# A minibinder interface with the molybdopterin synthase sulfur carrier subunit

The target is the bacterial molybdopterin synthase sulfur carrier subunit: MTSAADRTHERETHVTVHYWAAARAAAGVASEKFAVDGPLTLAELVRRVVDAHPGSDVERVVGVCSVLVGEQPVGSQDPGAVVVHPGDVVELLPPFAGG

The starting design is an 89-residue minibinder: SNAERKATEAGLSAWKKAVALIAFELAARPGMTLGSYAKEIQAYAKVLVEEVEEQTGRKIAYTLTFKEENGKLSMTMKPRAVGPLPKNQ

The site spans several target strands and neighboring loops. Trp20, Leu68, Pro73, Leu93 and Phe96 offer nonpolar surface, while Arg24, Glu71 and Glu91 supply charge. Binder helix 1 meets this site through positions 14 to 25, and helix 2 reaches from the target's Phe96 to its Arg24.

Every structure, and every gain or loss described here, is a computational estimate rather than a measurement. Each design is made from, and compared with, the best so far, called the reference.

## Helix 1 and the target's strands

The first design combines A14V and L21V and is predicted to be strongly deleterious. In the reference, binder Ala14 rests on target Trp20, and binder Leu21 lies among target Ser66, Val67, Leu68, Pro73 and Leu93. The mutant has no reliable placement. Valine adds bulk at one position and loses reach at the other, and either could matter.

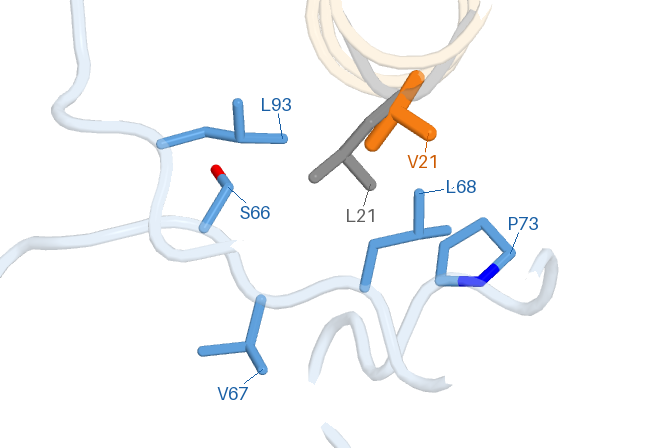
L21V is shown with the old side chain in gray, the new one in orange, and target Ser66, Val67, Leu68, Pro73 and Leu93 in blue. Dashes in these pictures mark polar contacts in a single prediction; the text counts only contacts that most of the models share.

L21T alone is predicted to weaken binding. Its binding mode is uncertain, but a short, partly polar threonine probably covers leucine's largely nonpolar patch poorly.

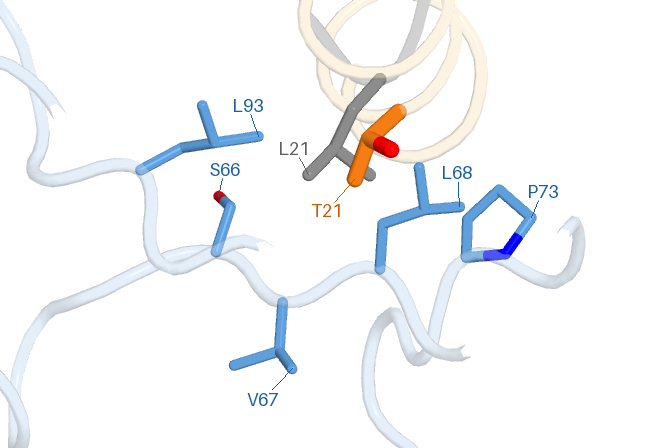
L21T appears beside target Ser66, Leu68, Pro73 and Leu93.

K17N with E51N comes out behind in the prediction. Binder Lys17 normally touches target Leu68, while Glu51 on helix 2 hydrogen-bonds to the target's Ala21 backbone and forms a salt bridge with its Arg24. Asparagine may be too short for either role, though there is no dependable model to check.

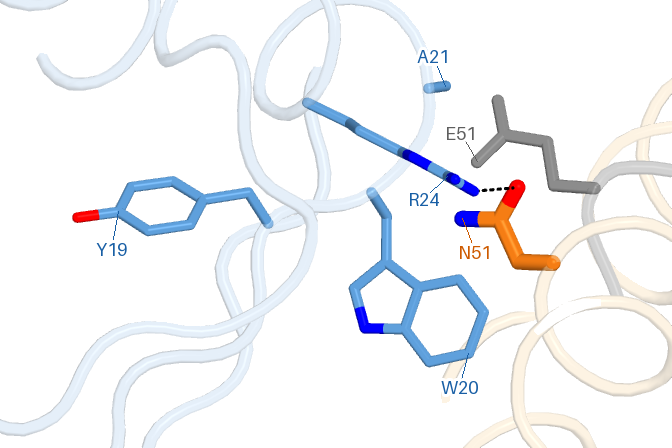
E51N is drawn with target Tyr19, Trp20, Ala21 and Arg24.

The mutation E25H is predicted to be deleterious. Binder Glu25 lies against target Ser66, and the histidine design cannot be placed with confidence. That contact alone does not explain the loss.

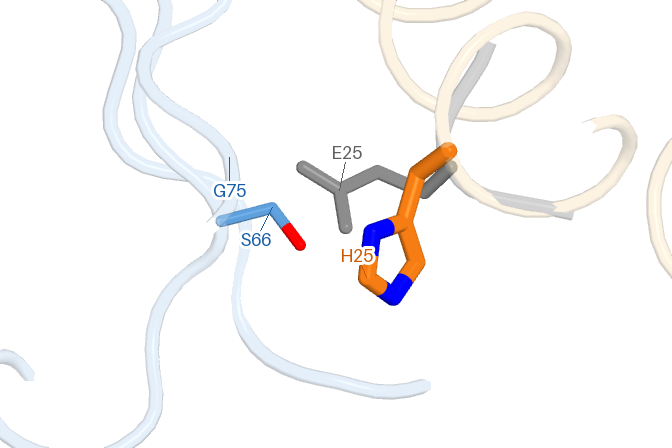
E25H is overlaid on the reference pose near target Ser66 and Gly75.

Together, L21E and E51V are predicted to weaken binding greatly. No clear complex emerges. Plausibly, glutamate puts a charge on the patch around target Leu68 and Leu93, while valine gives up the polar bonds to target Ala21 and Arg24.

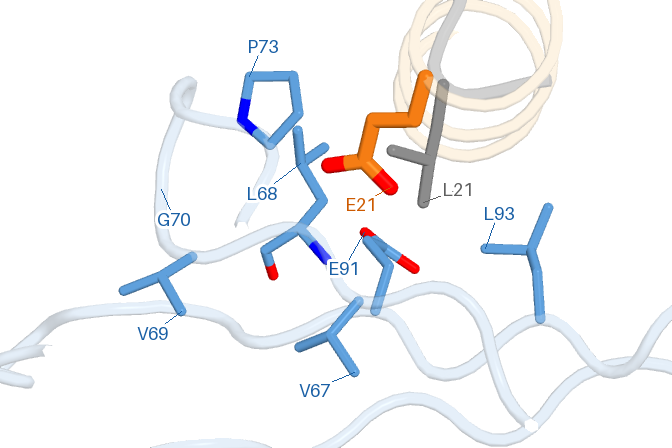
L21E is laid onto the reference pose among target Leu68, Pro73, Glu91 and Leu93.

K17R is predicted to be beneficial and gives the new reference. Arginine keeps lysine's contact with target Leu68, then adds hydrogen bonds to the target's Gly70 and Val89 backbones and salt bridges with its Glu71 and Glu91. Its broad guanidinium group can serve several partners at once, which probably explains the gain. Elsewhere, binder Ala18 loses touch with target Leu93.

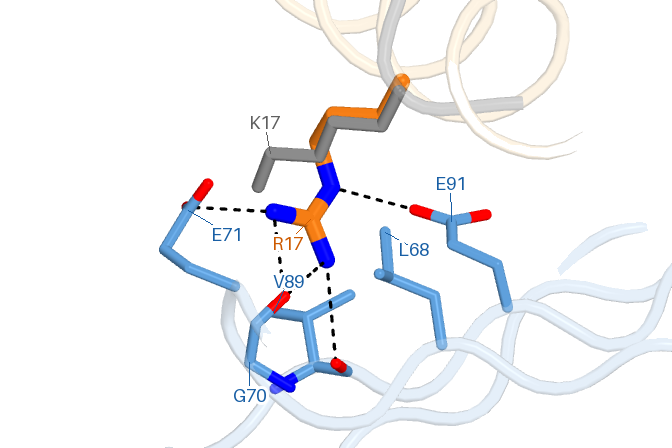
K17R is shown with target Leu68, Gly70, Glu71, Val89 and Glu91.

## Around target Trp20 and Arg24

The design with E40T and E54Y falls far behind in the prediction. On the reference's helix 2, Glu40 has no lasting target partner, whereas Glu54 pairs with target Arg24. Losing that salt bridge is a possible cause, but the mutant's position is unresolved and neither mutation is tested alone.

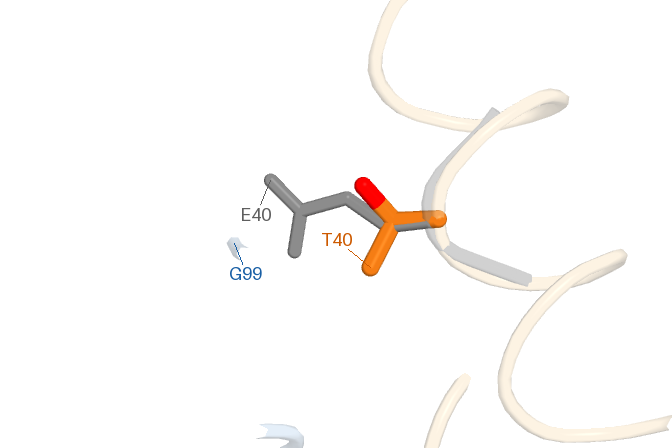
E40T is superimposed on the reference pose near target Gly99.

A18R is predicted to be strongly deleterious. Binder Ala18 sits against target Trp20, where a long, charged side chain probably lacks room. The model finds no convincing fit.

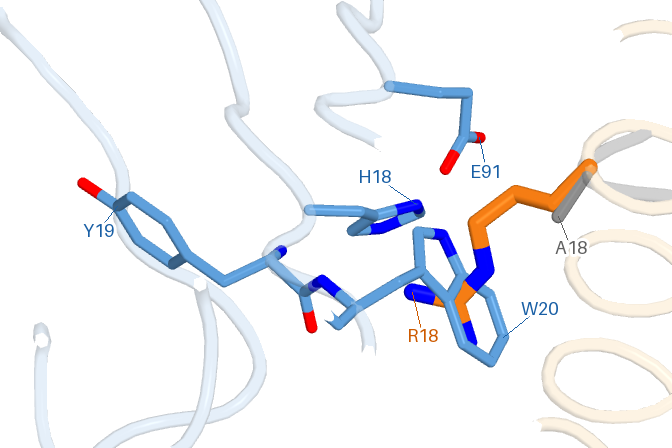
A18R is overlaid on the reference pose with target His18, Tyr19, Trp20 and Glu91.

Combining F24A, E40P, E54A and Q55L is predicted to weaken binding sharply. In the reference, binder Phe24, Glu54 and Gln55 meet target Pro73, Arg24 and Ala30, respectively. The alanines cut back two of these side chains, and proline may disturb helix 2. The resulting complex is uncertain, and the effects cannot be separated.

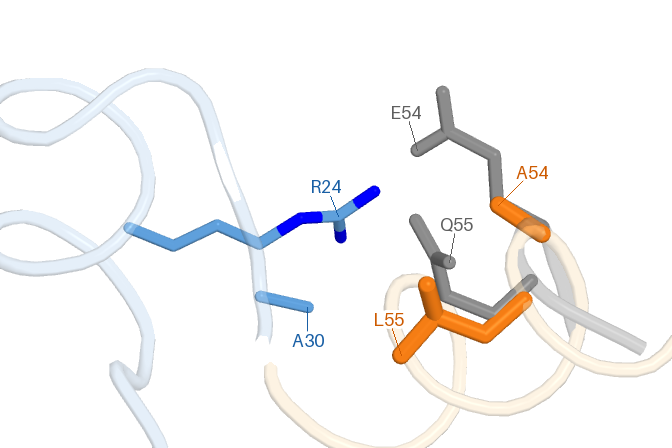
Q55L and E54A are laid onto the reference pose beside target Arg24 and Ala30.

A14W comes out far behind in the prediction. Like Ala18, binder Ala14 faces target Trp20, and enlarging it again leaves no trustworthy placement. Both alanines seem to let helix 1 approach the indole ring closely.

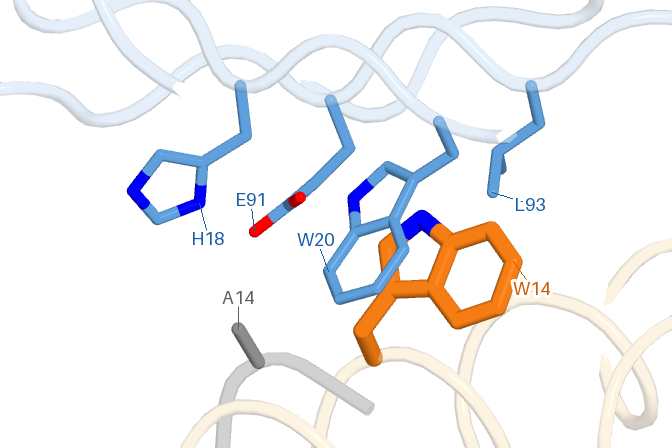
A14W appears with target His18, Trp20, Glu91 and Leu93.

## The Phe96 loop and helix 2

Y44L is predicted to weaken binding. Binder Tyr44 contacts target Leu93 and Phe96 and hydrogen-bonds to the target's Pro94 backbone. Leucine keeps only the Phe96 contact, and binder Ala43 loses its own contact with that ring. Tyrosine's reach and hydroxyl probably both help.

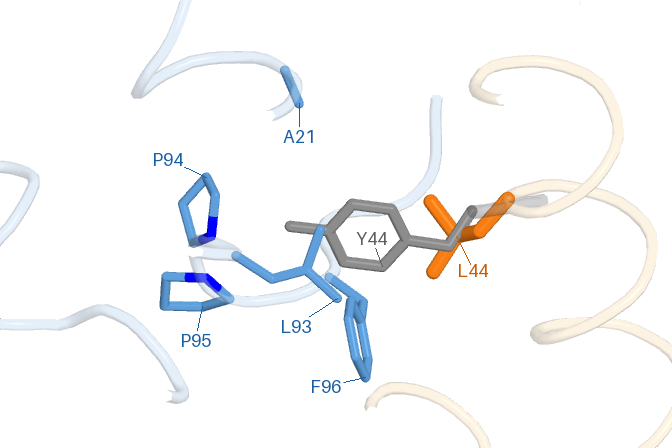
Y44L is shown beside target Leu93, Pro94, Pro95 and Phe96.

For Y44I with E51W, the predicted effect is strongly deleterious. The binding mode is unclear, but isoleucine cannot supply the hydrogen bond to target Pro94, and tryptophan brings bulk where glutamate engaged target Ala21 and Arg24.

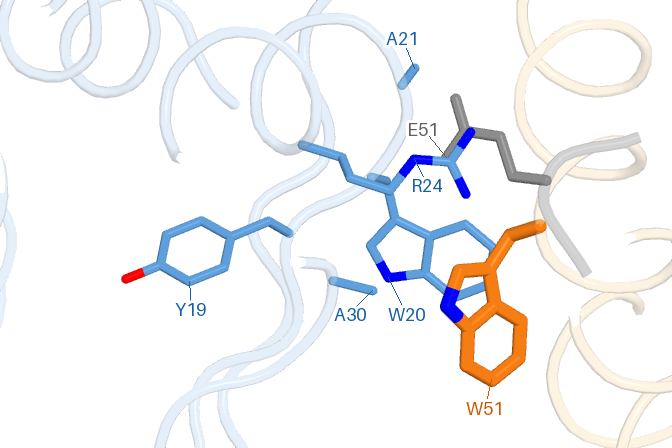
E51W is drawn among target Tyr19, Trp20, Ala21 and Arg24.

A design carrying R17M, I22V, F24D and Y44D lands far behind in the prediction, without a settled placement. It removes the binder's Arg17 guanidinium, shortens the side chain touching target Leu93, and puts acids where aromatic rings met target Pro73 and Phe96. Any of these could contribute.

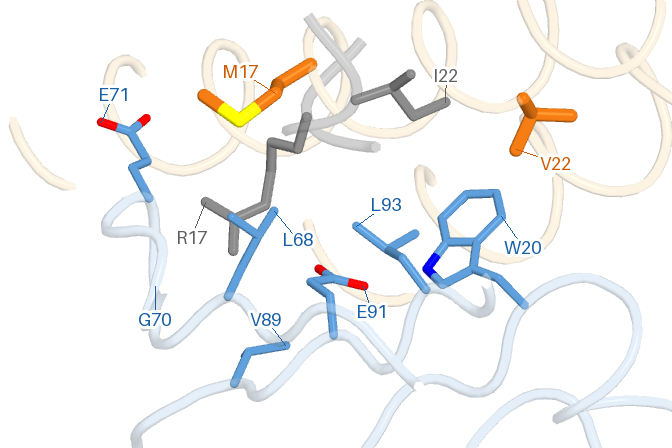
R17M and I22V appear with target Leu68, Glu71, Glu91 and Leu93.

I22F with A43I is predicted to strengthen binding greatly, and both mutations enter the reference. On helix 1, position 22 trades its contact with target Leu93 for one with Phe96. On helix 2, position 43 touches Phe96 before and after. The helices may now enclose that ring better, although this comparison does not divide the credit.

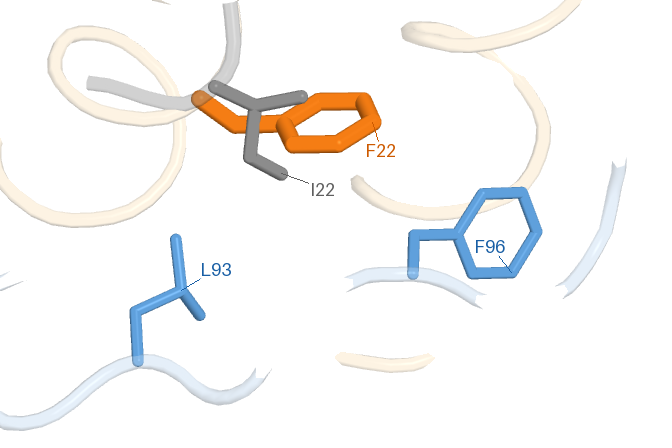
I22F is shown with target Leu93 and Phe96.

The combination of Q42S, I43A, E50K and E51Q comes out ahead in the prediction and becomes the reference. Binder positions 42 and 50 have no persistent target contact in either design. The restored Ala43 still touches target Phe96, so isoleucine appears dispensable. Binder Gln51 loses the salt bridge with target Arg24 but stays against Arg24 and Trp20, keeps the Ala21 backbone hydrogen bond and adds one to the target's Tyr19 backbone. An amide both donates and accepts hydrogen bonds, which may suit this stretch of backbone, but E51Q is not tested alone.

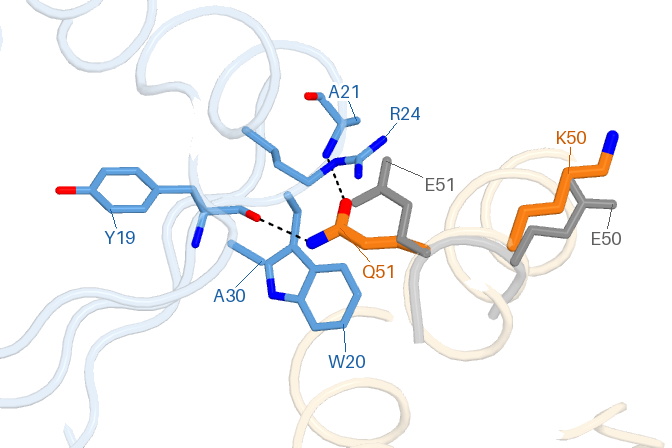
E51Q and E50K are drawn with target Tyr19, Trp20, Ala21 and Arg24.

## Across both helices

R17M on its own is predicted to be strongly deleterious. Methionine could still lie against target Leu68, but it cannot reproduce arginine's backbone hydrogen bonds or its salt bridges with target Glu71 and Glu91. No reliable complex is modelled, which suggests that the polar end of the side chain matters.

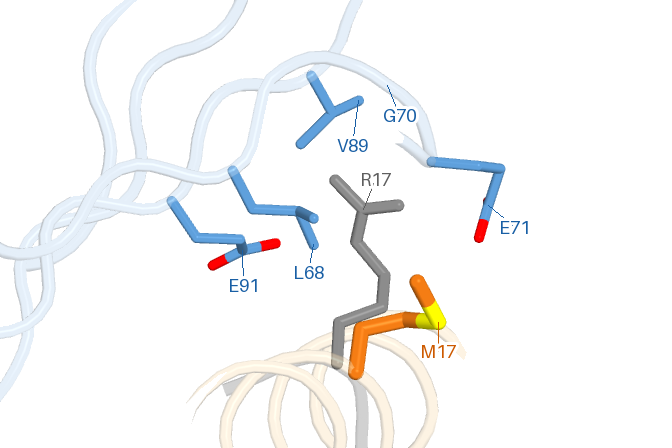
R17M is overlaid on the reference pose with target Leu68, Gly70, Glu71, Val89 and Glu91.

With A14F, R17P, L21F and Y44S, binding is predicted to weaken greatly, and the binder's position is undetermined. The phenylalanines may crowd target Trp20 and the Leu93 patch. Proline removes the arginine network and may kink helix 1, while serine is probably too short to reach target Pro94.

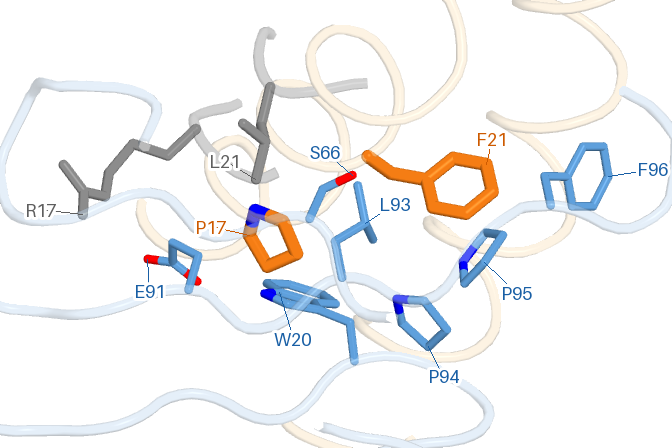
R17P and L21F are laid onto the reference pose near target Trp20, Ser66, Glu91 and Leu93.

F22Y with V47F comes out far behind in the prediction. Binder Phe22 and Val47 both touch target Phe96 in the reference. An added hydroxyl, a larger side chain or both may spoil that fit, though the model is too uncertain to say.

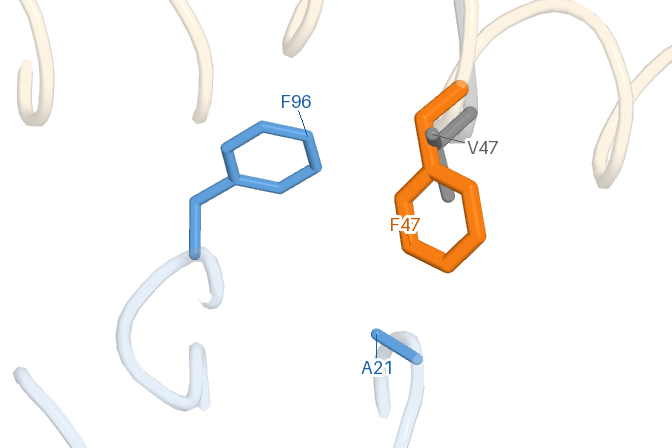
V47F appears beside target Ala21 and Phe96.

The design with L21W, F24M, Q51L and E54D is predicted to be strongly deleterious, and it docks differently. Binder Trp21 moves to target Phe96, while binder Leu51 takes over the target's Ser66, Leu68, Pro73 and Leu93. Binder position 54 leaves target Arg24 for Pro73, and Met24 has no stable partner. These new contacts apparently do not compensate for those lost.

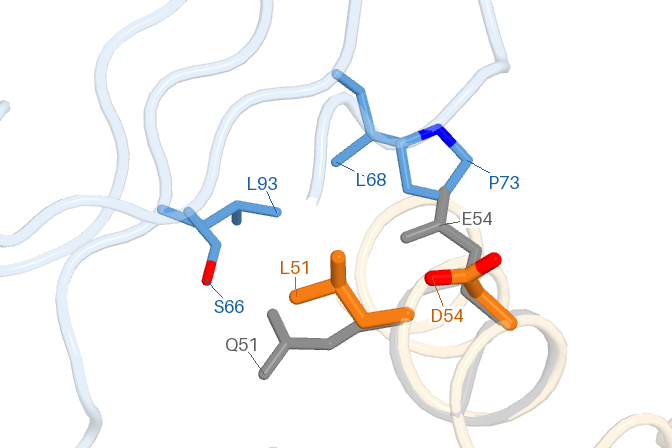
Q51L and E54D are shown with target Ser66, Leu68, Pro73 and Leu93, with the old binder laid onto the new pose.

## The whole interface

The best design overall carries K17R, I22F, Q42S, E50K and E51Q, and comes out far ahead of the start in the prediction, with a confidently modelled interface.

Its sequence is: SNAERKATEAGLSAWKRAVALFAFELAARPGMTLGSYAKEISAYAKVLVKQVEEQTGRKIAYTLTFKEENGKLSMTMKPRAVGPLPKNQ

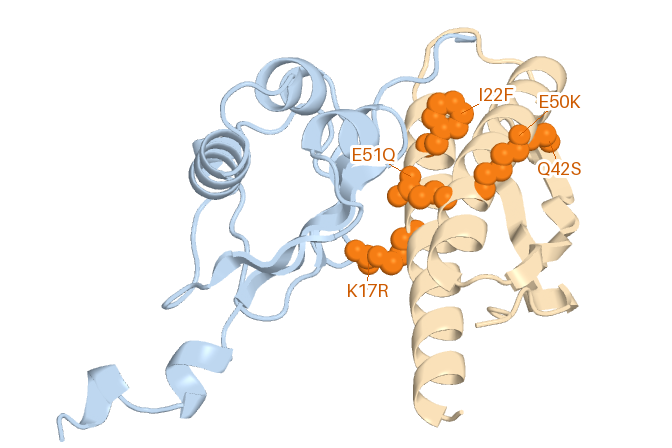
The final complex shows the target in pale blue, the binder in pale orange, and side chains that differ from the start as orange spheres.

On helix 1, the predictions favor arginine at 17 for the target's Glu71, Glu91 and nearby backbone, leucine at 21 for the Leu68 and Leu93 patch, and small alanines at 14 and 18 against Trp20. Binder Phe24 covers target Pro73, and glutamate at 25, now hydrogen-bonded to target Ser66, is preferred to histidine.

Around target Phe96, the favored design places Phe22, Ala43, Val47 and Tyr44, which also bonds to the target's Pro94 backbone. Farther along helix 2, nonpolar Leu48 and Val52 cover target Trp20, Gln51 bonds to the backbone on either side of that residue, and Glu54 pairs with target Arg24.

The predictions disfavor bulk at binder positions 14 and 18, a short polar side chain at 21, and loss of the guanidinium at 17 or the tyrosine at 44. Charge or large rings at 21, extra bulk at 47 and loss of Glu54 also warrant caution, though they appear only alongside other mutations.